The nanobody covered a patch of a PadR family transcriptional regulator from Actinomycetes made up of one face of a helix, a pair of strands and the loop between those strands. This surface mixed arginines with aromatic rings and prolines.

Target sequence: MEGGETRGLLSPILLLLIWNRPGHGYDLIDRLADLGVAAVEPGHVYRLLRGLERDQFLVSSWITSRAGPPRRKYEITASGLSDLKASMIRLRHLGRVLDTCVALWEEPRPPDAGPSRSRVVSWQGDSG

Starting nanobody: EVQLVESGGGLVQAGGSLRLSCVASGISISGLALAWYRQPPGNERDWVATIFEDGTKYADSVKGRFTVSRDNAKNTLYLQMNSLEPEDTATYYCWDHDNYIWGQGTLVTVSS

Predicted structure:
């Protein structure tokens, strides 16, 4: 389920990584993988970064070196940090909900203490 | 629908010249950082040159022989390649740093 589960989370995660330290596109893709966010299409990441910059949550500058291509470095703005803080509150809540769901799944299912009925038959067409 | 389309590739003799074009559609290239990359047969894609709003940068292997330029009115990026060598044989791609989009490529073959 790569991509689908984390696609809605990529913008806040990218902001978090850049807040932790400034970064450029290829660096950020590797750092996403280190967090366990794998199978991310690089083009999608680059477009999200550009969108965050258009929204003024990031600023960028060029880093040039003698040895290779110029790279675009991103840094978080005050507006970006405010958005990140709001996102982290929501992500913490989501995390608690997910933990609760997994814990419920891992609990022993209560025995069927209700009226006797076939547990298999109830799926075949119970009497309304 | 942003697209980059390269053209101008072909067969050329060593020492010859060739001019590649990359036409953008769906965006204006004015103010963008655009680049040329190349992929030699059986090898990885290598950076060739980048043009910024106010400057250019070249890989050491092409300095003095290649010139990148743009024509904002025609929405086109160019690569003038002079003094071509067999090692310049590759598929050449343009790349948009700001929209992170590749072109489809145009093949350049330099024969001895």
């Amino acid at each position: 389920m790569e991509g689908g589960e984390t696609r809605g989370l990529l913008s806040p995660i990218l902001l978090l990584l850049i807040w932790n330290r400034p970064g450029h596109g290829y660096d950020l893709i590797d750092r996403l993988a280190d967090l366990g966010v794998a199978a991310v299409e690089p083009g999608h990441v680059y477009r999200l970064l550009r969108g965050l910059e258009r929204d003024q949550f990031l600023v960028s500058s060029w880093i040039t070196s003698r040895a290779g291509p110029p790279r675009r470095k991103y840094e978080i703005t005050a507006s970006g940090l405010s958005d990140l803080k709001a996102s982290m509150i929501r992500l913490r809540h989501l995390g608690r909900v997910l933990d609760t769901c997994v814990a419920l799944w891992e609990e022993p299912r209560p025995p069927d203490a209700g009226p006797s009925r076939s547990r298999v038959v109830s799926w075949q067409g119970d009497s309304g | 629908e942003v697209q980059l389309v390269e053209s101008g590739g072909g067969l050329v003799q060593a020492g010859g010249s060739l001019r590649l074009s990359c036409v953008a559609s769906g965006i204006s290239i004015s103010g963008l950082a655009l680049a040329w990359y190349r992929q030699p047969p059986g090898n990885e894609r290598d950076w060739v040159a980048t043009i910024f709003e106010d400057g250019t940068k070249y890989a050491d292997s092409v300095k003095g022989r290649f010139t990148v330029s743009r024509d904002n009115a025609k929405n086109t990026l160019y690569l003038q390649m002079n003094s071509l060598e067999p090692e310049d044989t590759a598929t050449y791609y343009c790349w948009d740093h700001d929209n992170y989009i590749w072109g489809q490529g145009t093949l350049v073959t330099v024969s001895s």

All structures here were models, so read every effect on binding as a prediction, with nothing measured. Positions are numbered sequentially along each chain, without an antibody numbering scheme. Each variant was compared with the parent sequence, meaning the best design up to that point, and only a substitution that beat it was carried forward.

Grafting F to Y at position 52 onto the parent sequence was predicted to loosen its grip on the target. In CDR2, F52 had rested against the target's W62 and P70, whereas the tyrosine variant could not be placed reliably. Tyrosine adds only a hydroxyl, so this largely nonpolar spot may have had no room or partner for one.

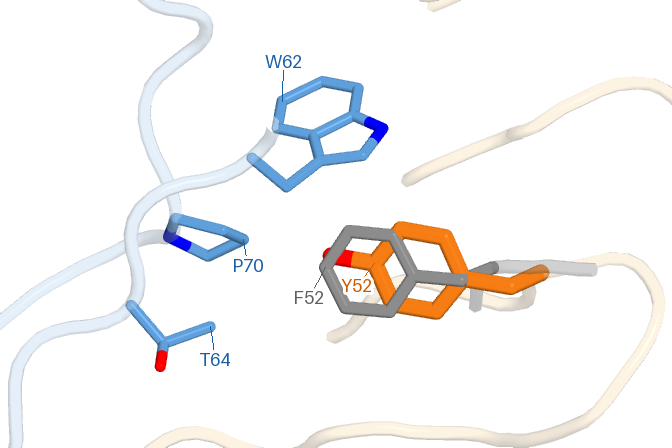
F to Y at position 52 near the target's W62, T64 and P70, with the old side chain gray, the new one orange and target residues blue. In every panel, a dashed line is a polar contact in that particular model; the text counts only contacts that most of the models share.

For predicted binding, D to S at position 98 was detrimental. This CDR3 aspartate had formed salt bridges with the target's R50 and R72, while also lying against R50 and hydrogen bonding to it through the backbone. The serine variant had no dependable binding mode, plausibly because a neutral hydroxyl cannot replace a negative charge beside arginines.

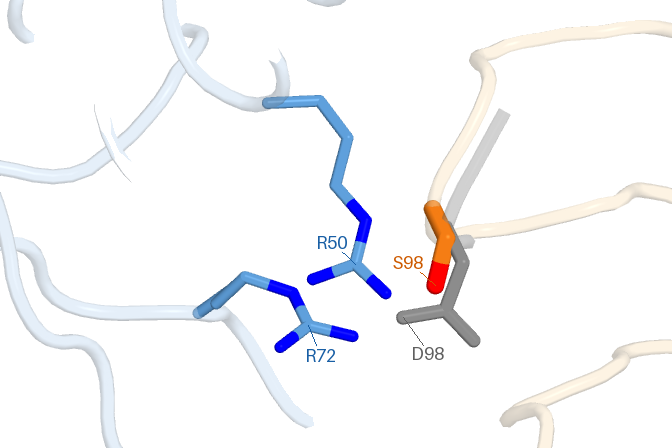
D to S at position 98, overlaid on the parent's pose, with the target's R50 and R72.

It seemed that K to Y at position 57 left modeled affinity lower. K57, in CDR2, had lain along the target's T64 and P70 and hydrogen bonded to the backbone of S65. With tyrosine, the nanobody's placement became uncertain. A rigid ring probably could not follow the loop and reach its backbone as a flexible lysine could.

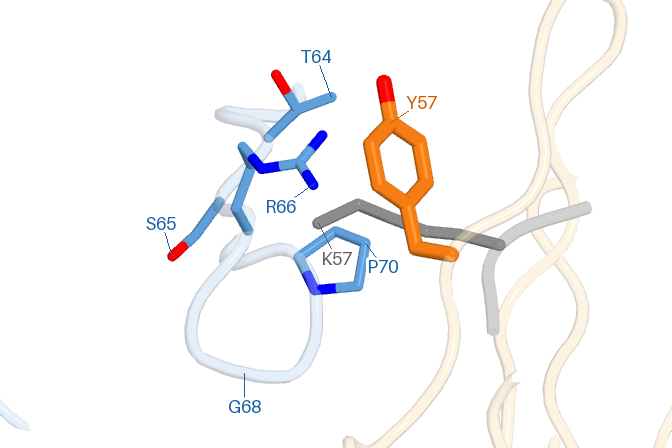
K to Y at position 57 beside the target's T64, S65, R66, G68 and P70.

Given Y to N at position 100, the variant was expected to fall short of the parent sequence. Y100, in CDR3, had leaned on Y46 of the target's helix. Asparagine offers much less surface and no aromatic ring, which may be why no convincing complex emerged.

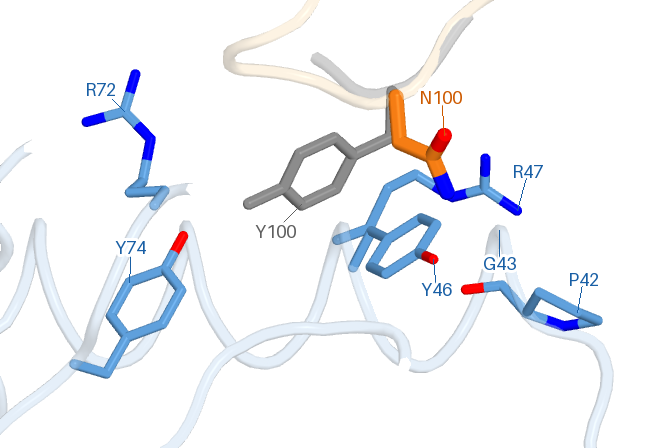
Y to N at position 100, overlaid on the parent's pose, with target residues including P42, G43 and Y46.

The calculations placed F to E at position 52 below the parent sequence. The phenylalanine's contacts with the target's W62 and P70 gave way to an unresolved binding mode. Burying a carboxylate against those rings would be costly, and together with the tyrosine result this suggested a preference for a purely nonpolar side chain.

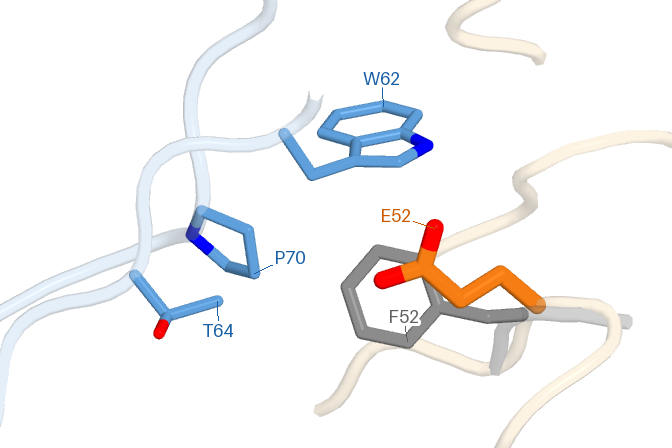
F to E at position 52, overlaid on the parent's pose, with the target's W62, T64 and P70.

Introducing H to K at position 97 weakened the nanobody's predicted hold. H97, in CDR3, had sat against the target's W62, and the lysine variant found no trustworthy fit. Lysine can interact well with tryptophan, but here it may have brought a positive charge too close to the target's R72.

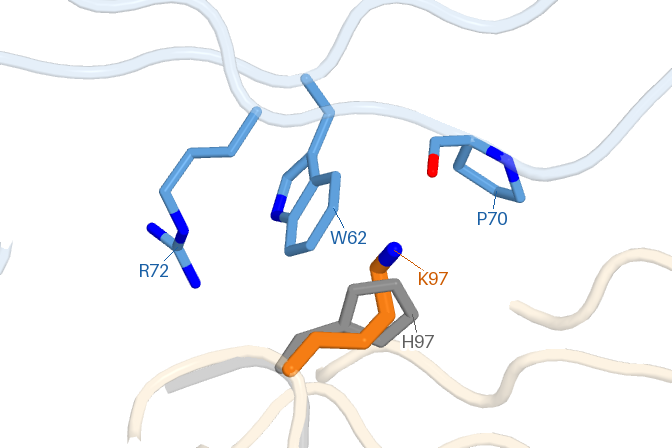
H to K at position 97, overlaid on the parent's pose, with the target's W62, P70 and R72.

In the models, T to V at position 50 was harmful to binding. The binder's T50, in CDR2, had touched the target's P70, but the valine variant could not be positioned with confidence. Valine is nearly the same shape and should suit a proline, so that contact did not explain the result. The threonine hydroxyl may have helped hold the nanobody's local structure.

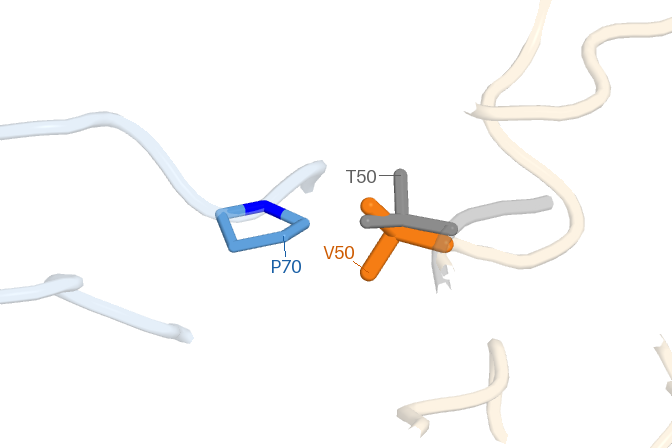
T to V at position 50 next to the target's P70.

Computed affinity appeared to drop with D to P at position 98. The aspartate's salt bridges to the target's R50 and R72 were no longer possible, and the variant had no clear docking position. Proline also lacks a backbone NH and restricts the loop's shape, which could have added to the cost of losing the charge.

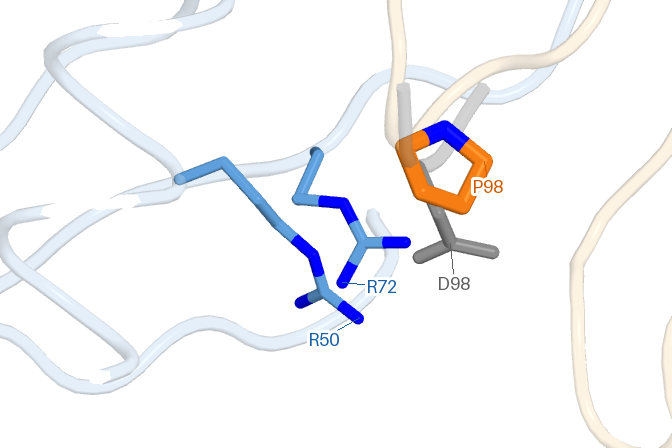
D to P at position 98, overlaid on the parent's pose, with the target's R50 and R72.

With Y to D at position 100, the variant was predicted to bind less well than the parent sequence. Where tyrosine had met the target's Y46, aspartate yielded no reliable arrangement. Despite the arginines nearby, a negative charge apparently could not compensate for the missing ring, consistent with the asparagine result.

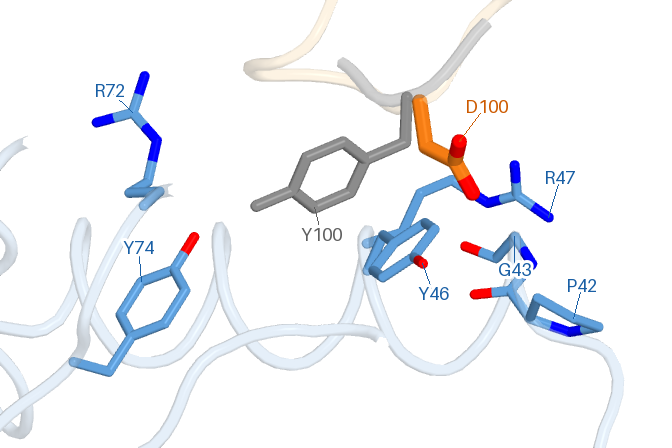
Y to D at position 100, overlaid on the parent's pose, with target residues including Y46, R47 and R72.

Modeling ranked D to F at position 98 beneath the parent sequence. Aromatic rings can stack on arginines, but this variant never settled convincingly on the target. Whatever phenylalanine might offer the target's R50 and R72 seemed a poor exchange for the aspartate's salt bridges.

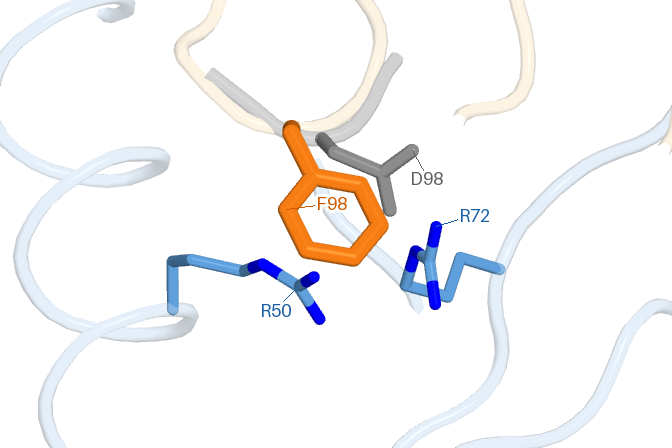
D to F at position 98, overlaid on the parent's pose, with the target's R50 and R72.

Putting D to L at position 98 into the parent sequence loosened its computed grip. Leucine branches much as aspartate does but has no charge to offer the target's R50 and R72, and its variant's position remained in doubt. That pointed to charge mattering more than shape here.

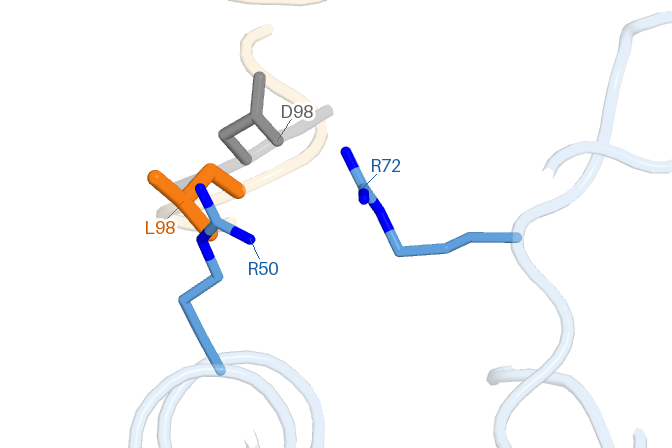
D to L at position 98, overlaid on the parent's pose, with the target's R50 and R72.

For predicted binding, H to Q at position 97 was highly beneficial. Glutamine kept the histidine's contact with the target's W62 and added a hydrogen bond to the backbone of P70. Its flexible, neutral amide probably reached that backbone without bringing in the charge that lysine had. The binder's D98 lost its salt bridge with the target's R50 but kept the one with R72. This variant became the parent sequence.

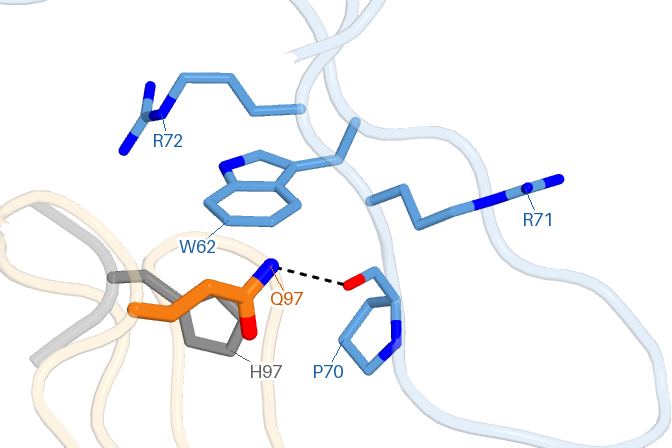
H to Q at position 97 among the target's W62, P70, R71 and R72.

It seemed that D to Y at position 98 left predicted affinity far lower. In the new parent, the aspartate had rested against the target's R50 and paired with R72, while tyrosine gave no credible complex. Like every other replacement tried here, it removed the negative charge, the likeliest common cause.

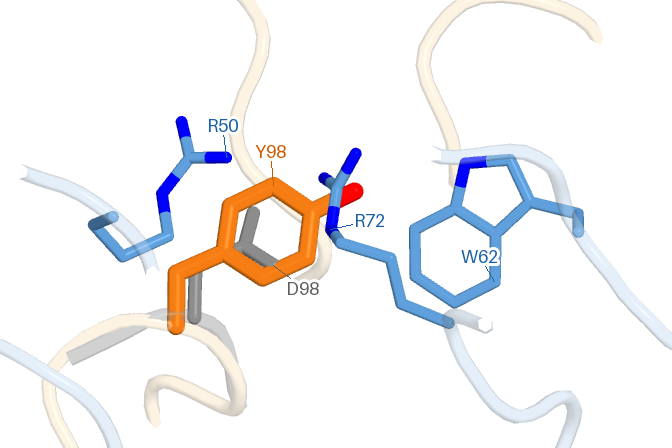
D to Y at position 98, overlaid on the parent's pose, with the target's R50, W62 and R72.

Given A to I at position 33, the variant was expected to fall far short of the parent sequence. A33, in CDR1, had touched the target's W62. Isoleucine reached both W62 and R72, but the binder's Q97 lost its own contact with W62. The branched side chain seemed to crowd the site, gaining contact at a neighbor's expense.

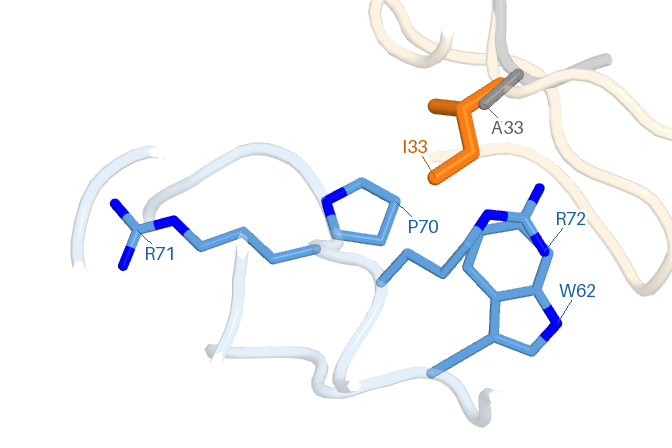
A to I at position 33 with the target's W62, P70, R71 and R72.

The calculations put G to L at position 55 below the parent sequence. Neither residue made lasting contact with the target from this CDR2 position, yet the binder's F52 came away from the target's P70. The effect was probably indirect, since glycine permits backbone turns that leucine disfavors and a reshaped loop could have shifted F52.

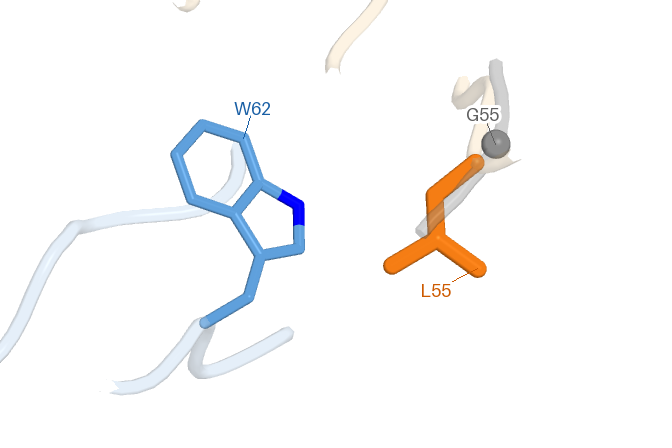
G to L at position 55, shown with the target's W62.

Grafting A to G at position 33 onto the parent sequence improved its predicted grip. Alanine had sat against the target's W62, while glycine only grazed W62 and R72. Nearby, the binder's G31 gained a backbone hydrogen bond to R72. Removing the methyl group may have given CDR1 the room or flexibility to approach that arginine. This variant became the parent sequence, with Q97 retained.

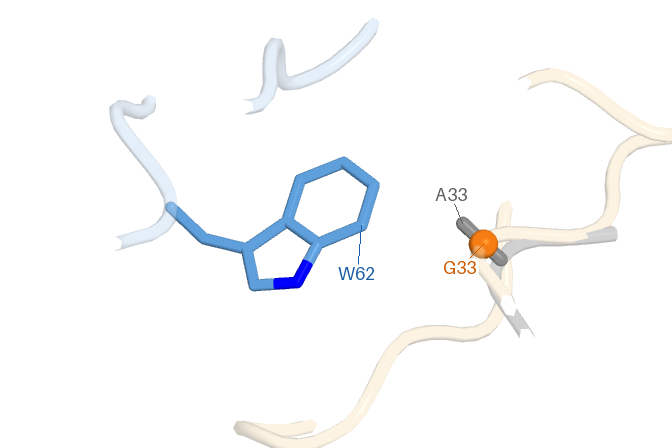
A to G at position 33 beside the target's W62.

In the models, G to K at position 33 was severely detrimental to binding. Glycine had just brushed the target's W62 and R72, and with lysine the nanobody could no longer be placed reliably. As with isoleucine, bulk was the likely problem, perhaps compounded by a positive charge near R72.

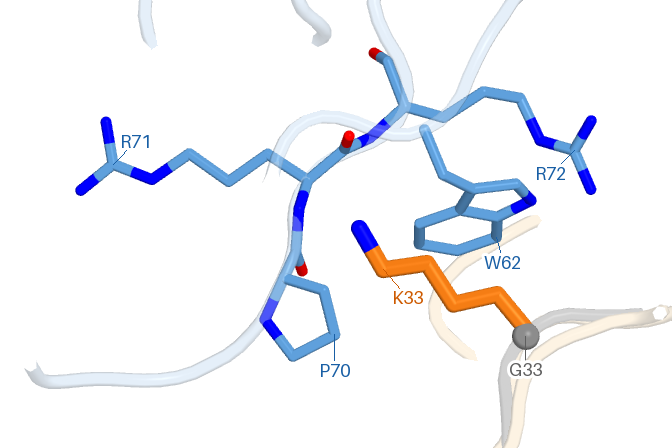
G to K at position 33, overlaid on the parent's pose, with the target's W62, P70, R71 and R72.

The best design overall combined H to Q at position 97 with A to G at position 33. It was predicted to bind far better than the starting nanobody, although its modeled interface was only moderately certain.

Final nanobody: EVQLVESGGGLVQAGGSLRLSCVASGISISGLGLAWYRQPPGNERDWVATIFEDGTKYADSVKGRFTVSRDNAKNTLYLQMNSLEPEDTATYYCWDQDNYIWGQGTLVTVSS

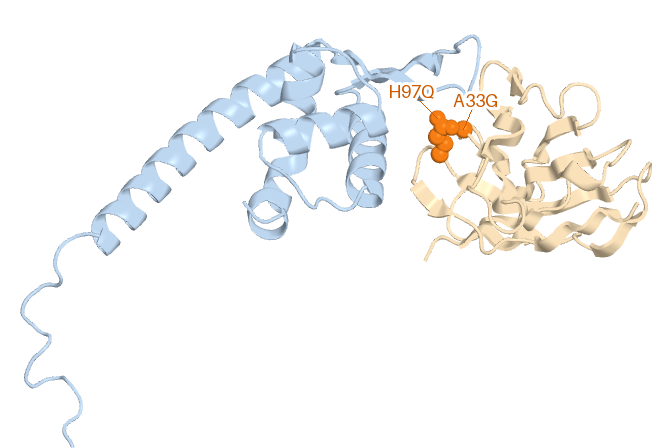
The final complex, with the target pale blue, the binder pale orange and the side chains that differ from the start as orange spheres.

Against this target, the predictions favored a binder that gathered around the target's W62 and P70. That meant a nonpolar ring at binder position 52, threonine at 50, and a neutral glutamine at 97 that could touch W62 while hydrogen bonding to the P70 backbone. Along the target's loop, the flexible binder K57 bonded to the backbone of S65 and G68 in the final model, and framework W47, which was never varied, covered the target's G68 and P69.

Toward the target's arginines and helix, the models favored aspartate at binder position 98, paired with R72 and resting on R50, and tyrosine at 100 across P42, G43 and Y46. The backbones of binder G31 and N99 added hydrogen bonds to the target's R72 and R47, respectively. Glycine was preferred at 33, where space seemed tight, and at 55, where it probably supported the shape of CDR2.

The predictions argued against bulk at binder position 33, lysine at 33 or 97, loss of the charge at 98, polar groups at 52, a ring at 57 and small polar residues at 100. Even the conservative exchanges at 50 and 52 were computed to weaken binding.